# Mutating a minibinder against a chitin-binding domain protein

The target was a chitin-binding type-4 domain-containing protein from Leotiomycetes.

Target sequence: MYISALAVLALSTTALSHGIITKPIPRAPGSASLSFCGPTVTNNIKGDNTSHVEDLPEAAAKDKLYQGAALCNLWLCRGLQYADNLKNVQNWTTGQVVPVEVYLRIKHAGSANVSIIDTKTNKYVKGGEKLVYWPTGYADEAVKNTPANQTKFDVKIPDLGGACNVAGACTLQWWWYGTKARQTYESCVDFKITDPVVPVIPPVKSRFNRN

Starting minibinder: DEEDEDELDEDGEEDLRRRRQRLVIKAMAELQEMLQDFIENGKKPTEKDQDEFLAKNPNIPNPAIKKVFKDIFKEYM

The two are predicted to dock like this:
């Protein structure tokens, strides 16, 4: 009896841990995804935009049209391409409070963070590390009512030191790891920092050069 | 003669692949920046803009990759 119950639970739970950002508008697949990530990866994401990352390496390995990690890094935004998302770029300023909403389709307890990622390196941008963070207890299926702040929360935009002033250089990533499920979820919002340019008073030396 | 494979096979192919990847990455970054400028100014690119972009990037080595750039342009036209 116990073995039968474990087998049923394992089959039920291993298939179905899922989530995505719904606001602001997240990355979605398009022509660049088809071309660089291949149709197998792209169709998996189109079939379930809440699915986990760990399915994608196998899909890529079976697809001769997958162009490799340099053109499609599956561990950055699930391989979704900035080129398909130029209309979704948000304009943010330092100190702005950005409301974020997440859809949790199926819960698995784990950890999550919202961070700003350097899109060239897939590493945290300095100042953008874990802007919102749940070290444990995120999306816990044993909790009757999910805490509202796990699906609707504010991100205060930090001082990023100019690293994110060009669209495409950075992305805001919601990252969730279901610990028992061993499944990773990634959803990205593209943005640029549009802080007003503060006038710089020229050095006295440069004023004298006009004579 | 034809059995001198070490110079033609693995190192040469990998080096050529990496060069092609760098060219594609560079061209894609230029396309993204150009299209972003159109979007930010409330304008749409035309087929003339597409042709000019492709003319500036004659080193894109693969007709299939040129088609990818054209398909991305069409998403924003």
């Amino acid at each position: 009896m116990y073995i039968s119950a474990l087998a049923v639970l394992a089959l039920s739970t291993t298939a179905l841990s899922h989530g995505i950002i719904t606001k602001p508008i997240p990355r979605a697949p398009g022509s660049a995804s088809l071309s660089f990530c291949g149709p197998t990866v792209t169709n998996n994401i189109k079939g379930d935009n809440t699915s986990h990352v760990e399915d994608l390496p196998e899909a890529a390995a079976k697809d001769k049209l997958y162009q490799g990690a340099a053109l499609c890094n599956l561990w950055l935004c699930r391989g979704l391409q900035y080129a398909d998302n130029l209309k979704n770029v948000q304009n943010w300023t330092t100190g702005q409070v950005v409301p974020v909403e997440v859809y949790l389709r199926i819960k698995h307890a784990g950890s999550a963070n919202v961070s700003i990622i350097d899109t060239k390196t897939n590493k945290y941008v300095k100042g953008g590390e874990k802007l919102v963070y749940w070290p444990t207890g995120y999306a816990d299926e044993a909790v009757k009512n999910t805490p509202a702040n796990q699906t609707k929360f504010d991100v205060k935009i930090p001082d990023l030191g100019g690293a994110c002033n060009v669209a495409g250089a950075c992305t805001l990533q919601w990252w969730w790891y279901g610990t028992k499920a061993r499944q990773t979820y990634e959803s990205c919002v593209d943005f640029k920092i549009t802080d007003p340019v503060v006038p710089v008073i020229p050095p006295v030396k440069s004023r004298f050069n006009r004579n | 003669d034809e059995e001198d494979e070490d110079e033609l096979d693995e190192d040469g192919e990998e080096d050529l692949r990496r060069r092609r990847q760098r060219l594609v990455i560079k061209a894609m970054a230029e396309l993204q920046e150009m299209l972003q400028d159109f979007i930010e100014n409330g304008k749409k690119p035309t087929e003339k803009d597409q042709d000019e972009f492709l003319a500036k990037n004659p080193n894109i080595p693969n007709p299939a990759i040129k088609k990818v750039f054209k398909d991305i342009f069409k998403e924003y036209m």

All structures here were generated by a model, and all effects on binding were predicted from those structures rather than measured.

## 1. I39E+E75H

The I39E+E75H variant was compared with the starting design, the first incumbent, and its predicted binding was far worse. Binder Ile39, on helix 1, had rested against target Leu86 and Lys87, while binder Glu75, on helix 3, had hydrogen-bonded to target Ser31. The variant could not be placed reliably. A carboxylate beside a leucine was a plausible penalty, though either mutation could have been responsible.

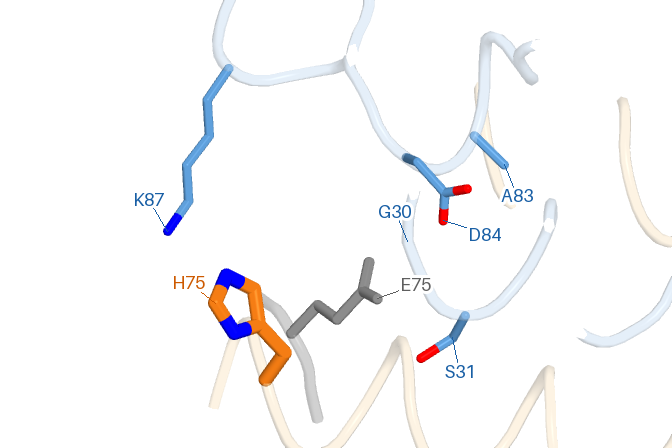
E75H laid onto the incumbent's pose, with the old side chain gray, the new one orange, and target Ser31, Asp84 and Lys87 blue. Here and below, any dashes link polar atoms that lie close in one sampled model; a bond that most other predictions lack is treated as absent in the text.

## 2. Q32W+Q36V

For Q32W+Q36V, binding was expected to be far weaker than the incumbent's. On binder helix 1, Gln32 had lain against target Tyr82 and Ala83, and Gln36 had hydrogen-bonded to that same tyrosine. No dependable complex emerged. Tryptophan may have been too bulky, and valine's side chain could not supply the hydrogen bond.

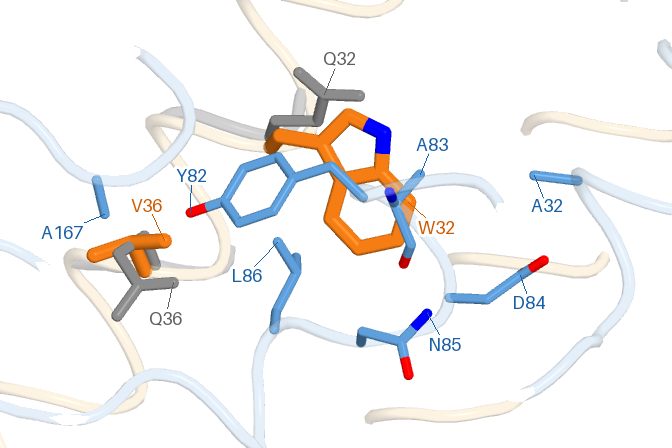
Q32W+Q36V laid onto the incumbent's pose, near target Tyr82, Ala83 and Leu86.

## 3. Q21N+D71Q

The Q21N+D71Q variant was predicted to associate about as readily as the incumbent, which was retained. Binder Gln21 had only grazed the target, whereas the shorter Asn21 settled against target Ala70 and Leu71, and binder Arg20 gained a hydrogen bond to target Gln67. Binder position 71 merely brushed target Ser31 with either side chain. The added contacts brought no evident benefit.

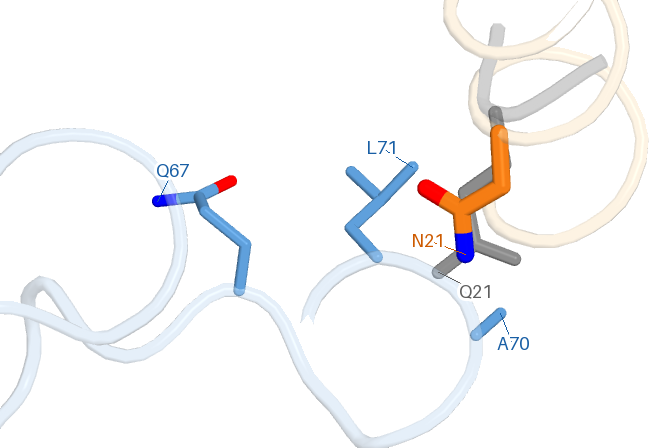
Q21N beside target Gln67, Ala70 and Leu71.

## 4. Q36M+Y76D

As a result of Q36M+Y76D, computed affinity fell sharply. Binder Tyr76, on helix 3, had leaned on target Leu86 and Lys87 and hydrogen-bonded to the target backbone at Ala83 and Leu86. The binder now adopted another pose, in which neither Asp76 nor Met36 held a consistent contact, and position 36 lost its bond to target Tyr82. Trading an aromatic ring for a short, charged group probably removed an anchor, although that mutation was not tested alone.

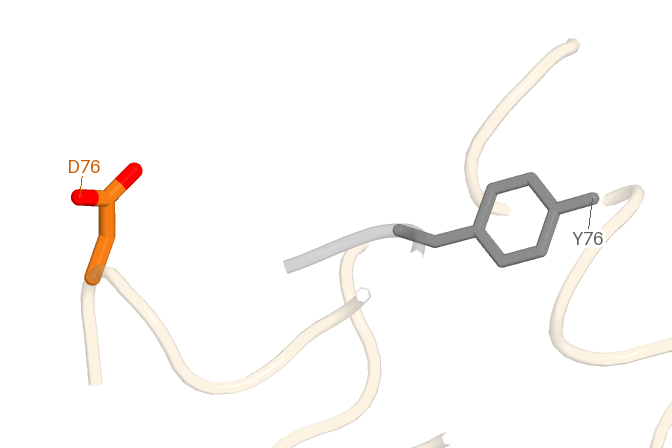
Y76D, with the old binder laid onto the new pose.

## 5. V68L+Y76V

When V68L+Y76V was set against the incumbent, its modelled binding was worse. On binder helix 3, Leu68 kept valine's contacts with target Ser35 and Phe36 and also reached target Ser31 and Ala32. Binder Val76, however, scarcely reached target Leu86 and Lys87 and lacked tyrosine's hydrogen bonds. Other contacts were traded, with binder Met28 gaining target Ala83 and binder Ile72 losing target Ala32. The result again suggested a need for the tyrosine.

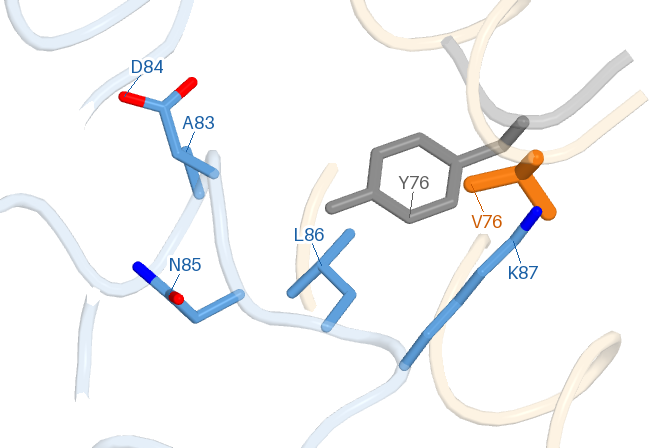
Y76V beside target Ala83, Leu86 and Lys87.

## 6. Q32W+D71H

With Q32W+D71H, the expected binding was much weaker than the incumbent's. The model found no trustworthy arrangement for the pair of proteins. Binder Asp71 had only skimmed target Ser31, so suspicion fell mainly on the large indole replacing binder Gln32 against target Tyr82 and Ala83.

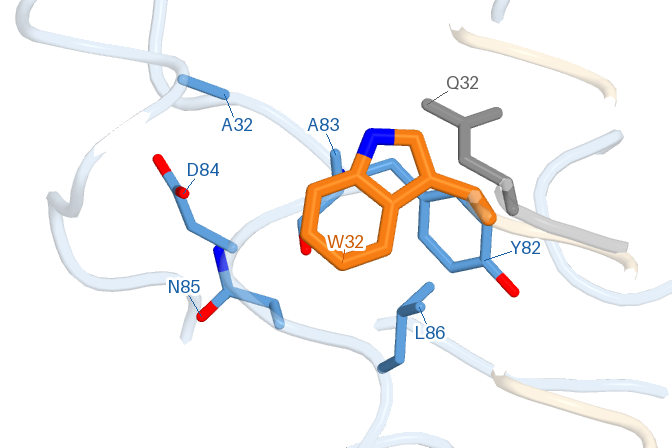
Q32W laid onto the incumbent's pose, near target Tyr82, Ala83 and Leu86.

## 7. I25V+Q32W

The I25V+Q32W variant was predicted to associate far less readily than the incumbent. Binder Ile25 had contacted target Leu71, and valine shortened it by just one carbon, yet the variant's placement was uncertain. Q32W had now fared badly with three different partner mutations, strongly suggesting that the surface at target Tyr82 and Ala83 could not accommodate it.

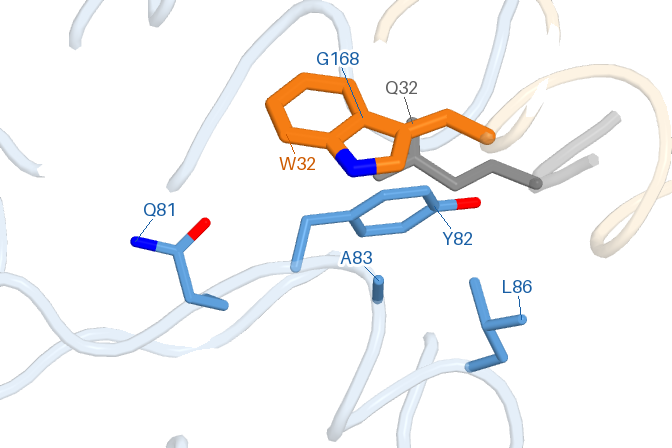
Q32W beside target Gln81, Tyr82, Ala83 and Leu86.

## 8. M28R+E75A

After M28R+E75A, predicted affinity held roughly steady, and the incumbent stayed. Binder Arg28 kept methionine's contact with target Phe36, presumably through its aliphatic stem, and added hydrogen bonds to target Gln81 and the backbone of target Leu71. Binder Ala75 gave up the bonds to target Ser31 but also removed a negative charge near target Asp84. Gains and losses may have cancelled.

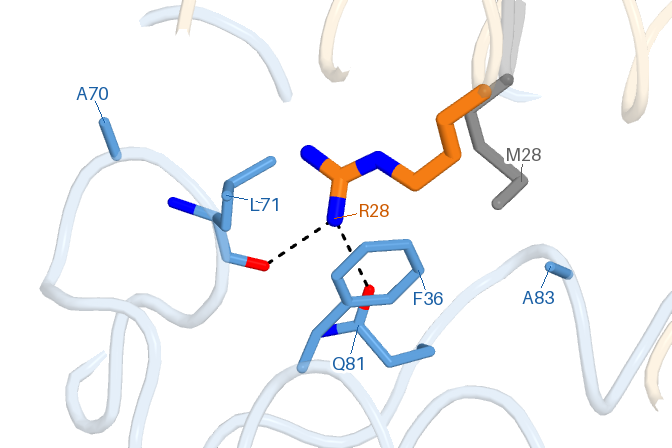
M28R beside target Phe36, Leu71 and Gln81.

## 9. I72R+E75Y

Weighed against the incumbent, I72R+E75Y was judged far worse in predicted binding. Binder Ile72 had sat against target Ala32, next to the bonds between binder Glu75 and target Ser31. The variant yielded no convincing pose. Two large side chains may have crowded these small target residues, with arginine also bringing charge into a nonpolar contact.

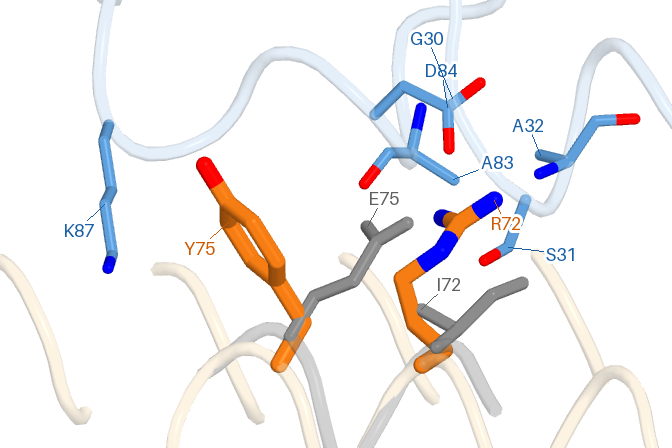
I72R+E75Y laid onto the incumbent's pose, near target Ser31, Ala32 and Asp84.

## 10. L8T+V68F

For L8T+V68F, binding was expected to be stronger, and this variant became the incumbent. Binder Phe68 retained the contacts with target Ser35 and Phe36 and extended to target Gln67. Binder position 8 had no lasting contact before or after. An aromatic ring meeting the target's own phenylalanine was therefore the likelier explanation, though it was not isolated. Both mutations were carried forward.

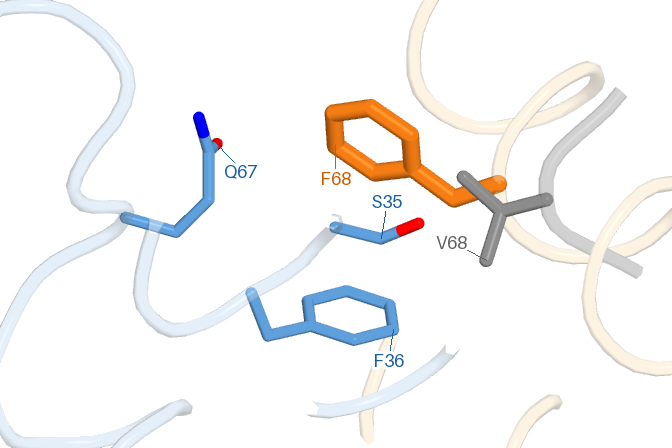
V68F beside target Ser35, Phe36 and Gln67.

## 11. Q36L+E75D

The Q36L+E75D variant was predicted to associate more readily than the incumbent and replaced it, so both mutations were kept. Binder Leu36 exchanged the hydrogen bond to target Tyr82 for light contact with target Tyr82, Leu86, Val89 and Ala167, a largely nonpolar patch that plausibly suited leucine. Binder Asp75 bonded to both the side chain and backbone of target Ser31, despite lying near the like-charged target Asp84. Binder Met28 also gained contact with target Ala83. The two mutations' contributions could not be separated.

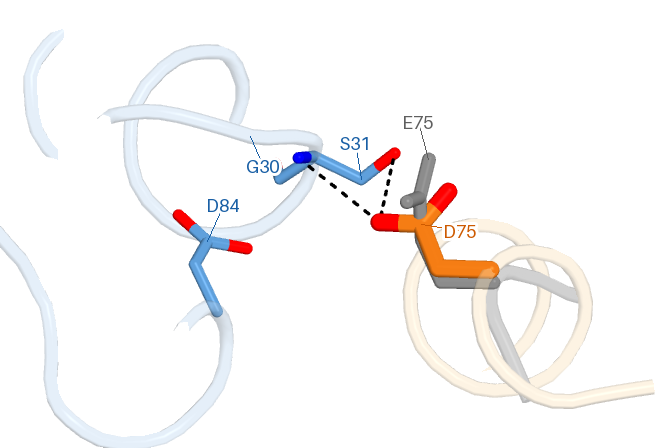
E75D beside target Gly30, Ser31 and Asp84.

## 12. E10K+F68A

Following E10K+F68A, computed affinity was about unchanged, and the incumbent remained. Binder position 10 did not engage the target with either charge. Binder Ala68 still met target Phe36 but lost target Ser35 and Gln67. The contacts did not explain why this cost so little, a warning against crediting the phenyl ring alone for round 10.

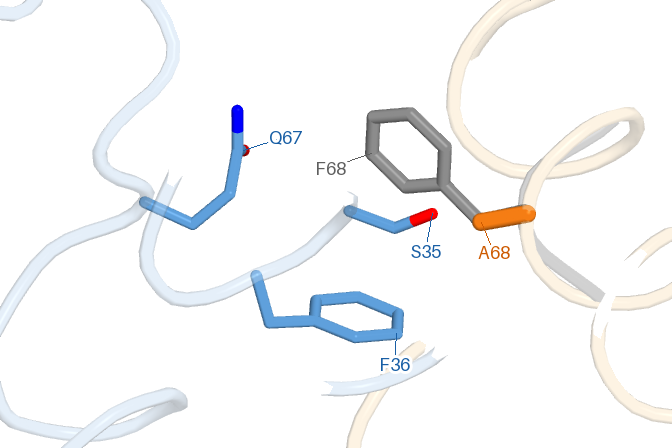
F68A beside target Ser35, Phe36 and Gln67.

## 13. I25K+F68A

In comparison with the incumbent, I25K+F68A was judged about equivalent in modelled binding and was not adopted. Binder Lys25 lay along target Ala70 and Leu71 and hydrogen-bonded to the backbone of the former, showing how lysine could combine a greasy chain with a polar tip. Binder Ala68 again reached only target Phe36, which binder Ile65 now touched as well.

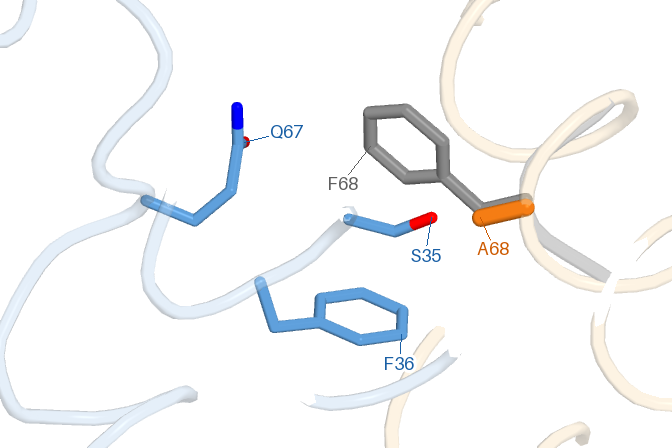
F68A with target Ser35, Phe36 and Gln67.

## 14. V24I+N59K

For V24I+N59K, binding was expected to be on par with that of the incumbent, which kept its place. Binder Ile24 met target Phe36 and Leu71 just as valine had, while binder Met28 lost target Ala83. Position 59, in a binder loop, formed no persistent contact in either form. The extra carbon at position 24 apparently added little.

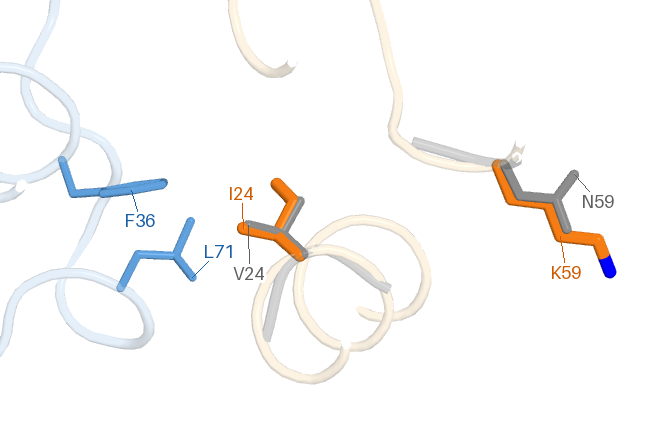
V24I+N59K, with target Phe36 and Leu71.

## 15. F68I+Y76W

The F68I+Y76W variant was predicted to associate much less readily than the incumbent. Binder Ile68 kept target Ser35 and Phe36 but lost target Gln67. Binder Trp76 covered target Asp84, Leu86 and Lys87, yet lacked tyrosine's hydrogen bonds to the target backbone at Ala83, Asn85 and Leu86. Since binder position 68 had tolerated even alanine, the missing hydroxyl or larger ring at 76 was the likelier cause.

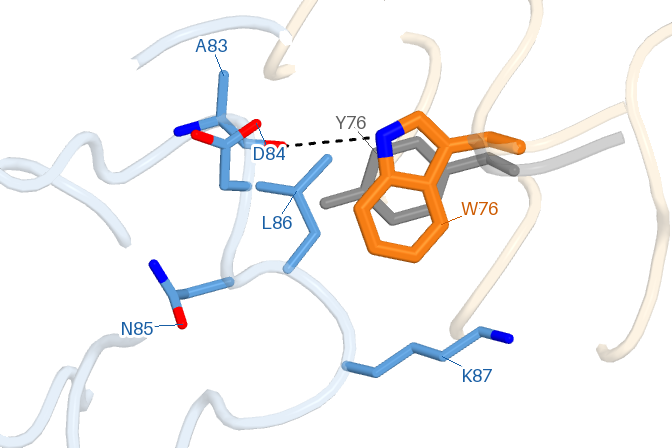
Y76W beside target Ala83, Asp84, Asn85, Leu86 and Lys87.

## 16. Q21I+E40V

With Q21I+E40V, predicted affinity dropped steeply. Binder Gln21 had contacted target Ala70, and binder Glu40 had formed a salt bridge with target Lys192. The binder shifted to a different pose, where neither new residue consistently met the target. The salt bridge may have helped to position helix 1, though an effect of Q21I could not be excluded.

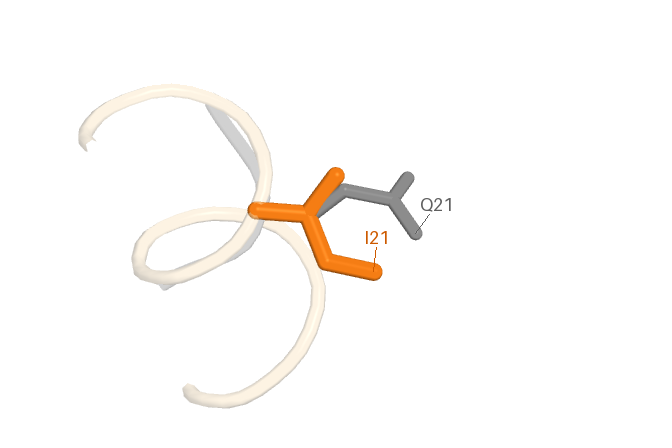
Q21I, with the old binder laid onto the new pose.

## 17. L36V+F68W

Against the incumbent, L36V+F68W was judged far worse in computed binding. Binder Val36 rested on target Leu86, and binder Trp68 met target Ser35, Phe36 and Gln67 as phenylalanine had, so the contacts offered no clear explanation. Valine's poor helix propensity or tryptophan's bulk might have contributed.

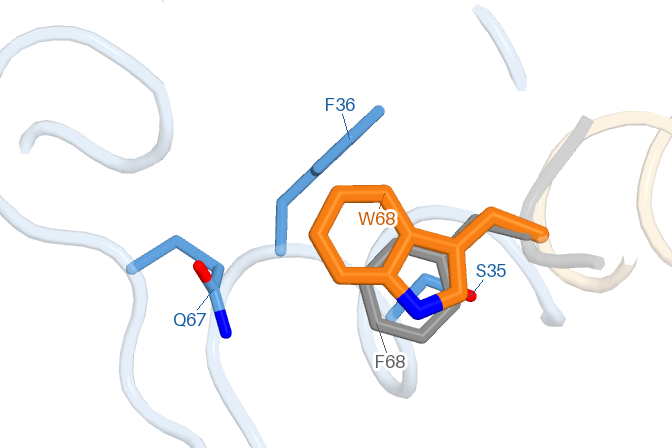
F68W beside target Ser35, Phe36 and Gln67.

## The final design and what the target favored

The best design was the incumbent from round 11, carrying L8T+Q36L+V68F+E75D. Its predicted binding was far better than the starting design's, and its interface was modelled with confidence.

Final sequence: DEEDEDETDEDGEEDLRRRRQRLVIKAMAELQEMLLDFIENGKKPTEKDQDEFLAKNPNIPNPAIKKFFKDIFKDYM

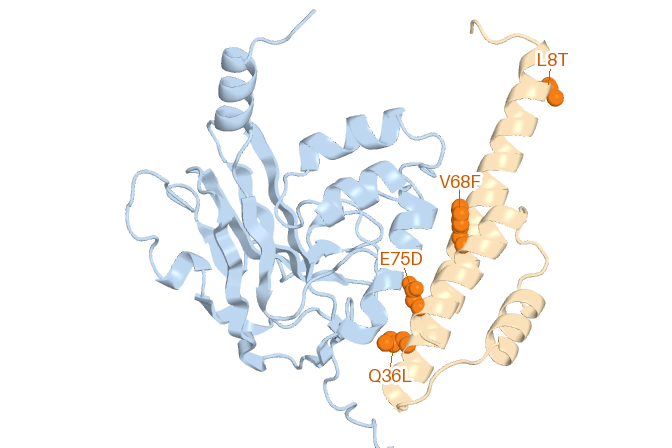
The whole final complex, with the target pale blue, the binder pale orange, and the side chains changed by L8T+Q36L+V68F+E75D as orange spheres.

On binder helix 1, the predictions favored a mostly nonpolar face. Binder Val24, Ile25 and Met28 covered the patch formed by target Phe36 and Leu71, and binder Leu35 and Ile39 met target Leu86, with binder Leu36 lightly touching nearby. Long, positively charged side chains were tolerated at binder positions 25 and 28. The favored polar residues were binder Gln32 against target Tyr82 and Ala83, and binder Glu40 paired with target Lys192.

On binder helix 3, they favored Tyr76, which combined a ring against target Leu86 and Lys87 with hydrogen bonds to the target backbone. They also favored binder Ile72 against target Ala32, and a short hydrogen-bond acceptor, binder Asp75, at target Ser31. Binder position 68 suited a nonpolar residue facing target Phe36: phenylalanine in the best design, although variants with alanine did about as well.

The predictions argued most consistently against tryptophan at binder position 32 and against replacing binder Tyr76. They also cautioned against charge at binder positions 39 and 72, a ring at 75, valine at 36, tryptophan at 68, and isoleucine at 21 together with loss of the acid at 40. Because every round paired two mutations, each of these single-position lessons remained an inference.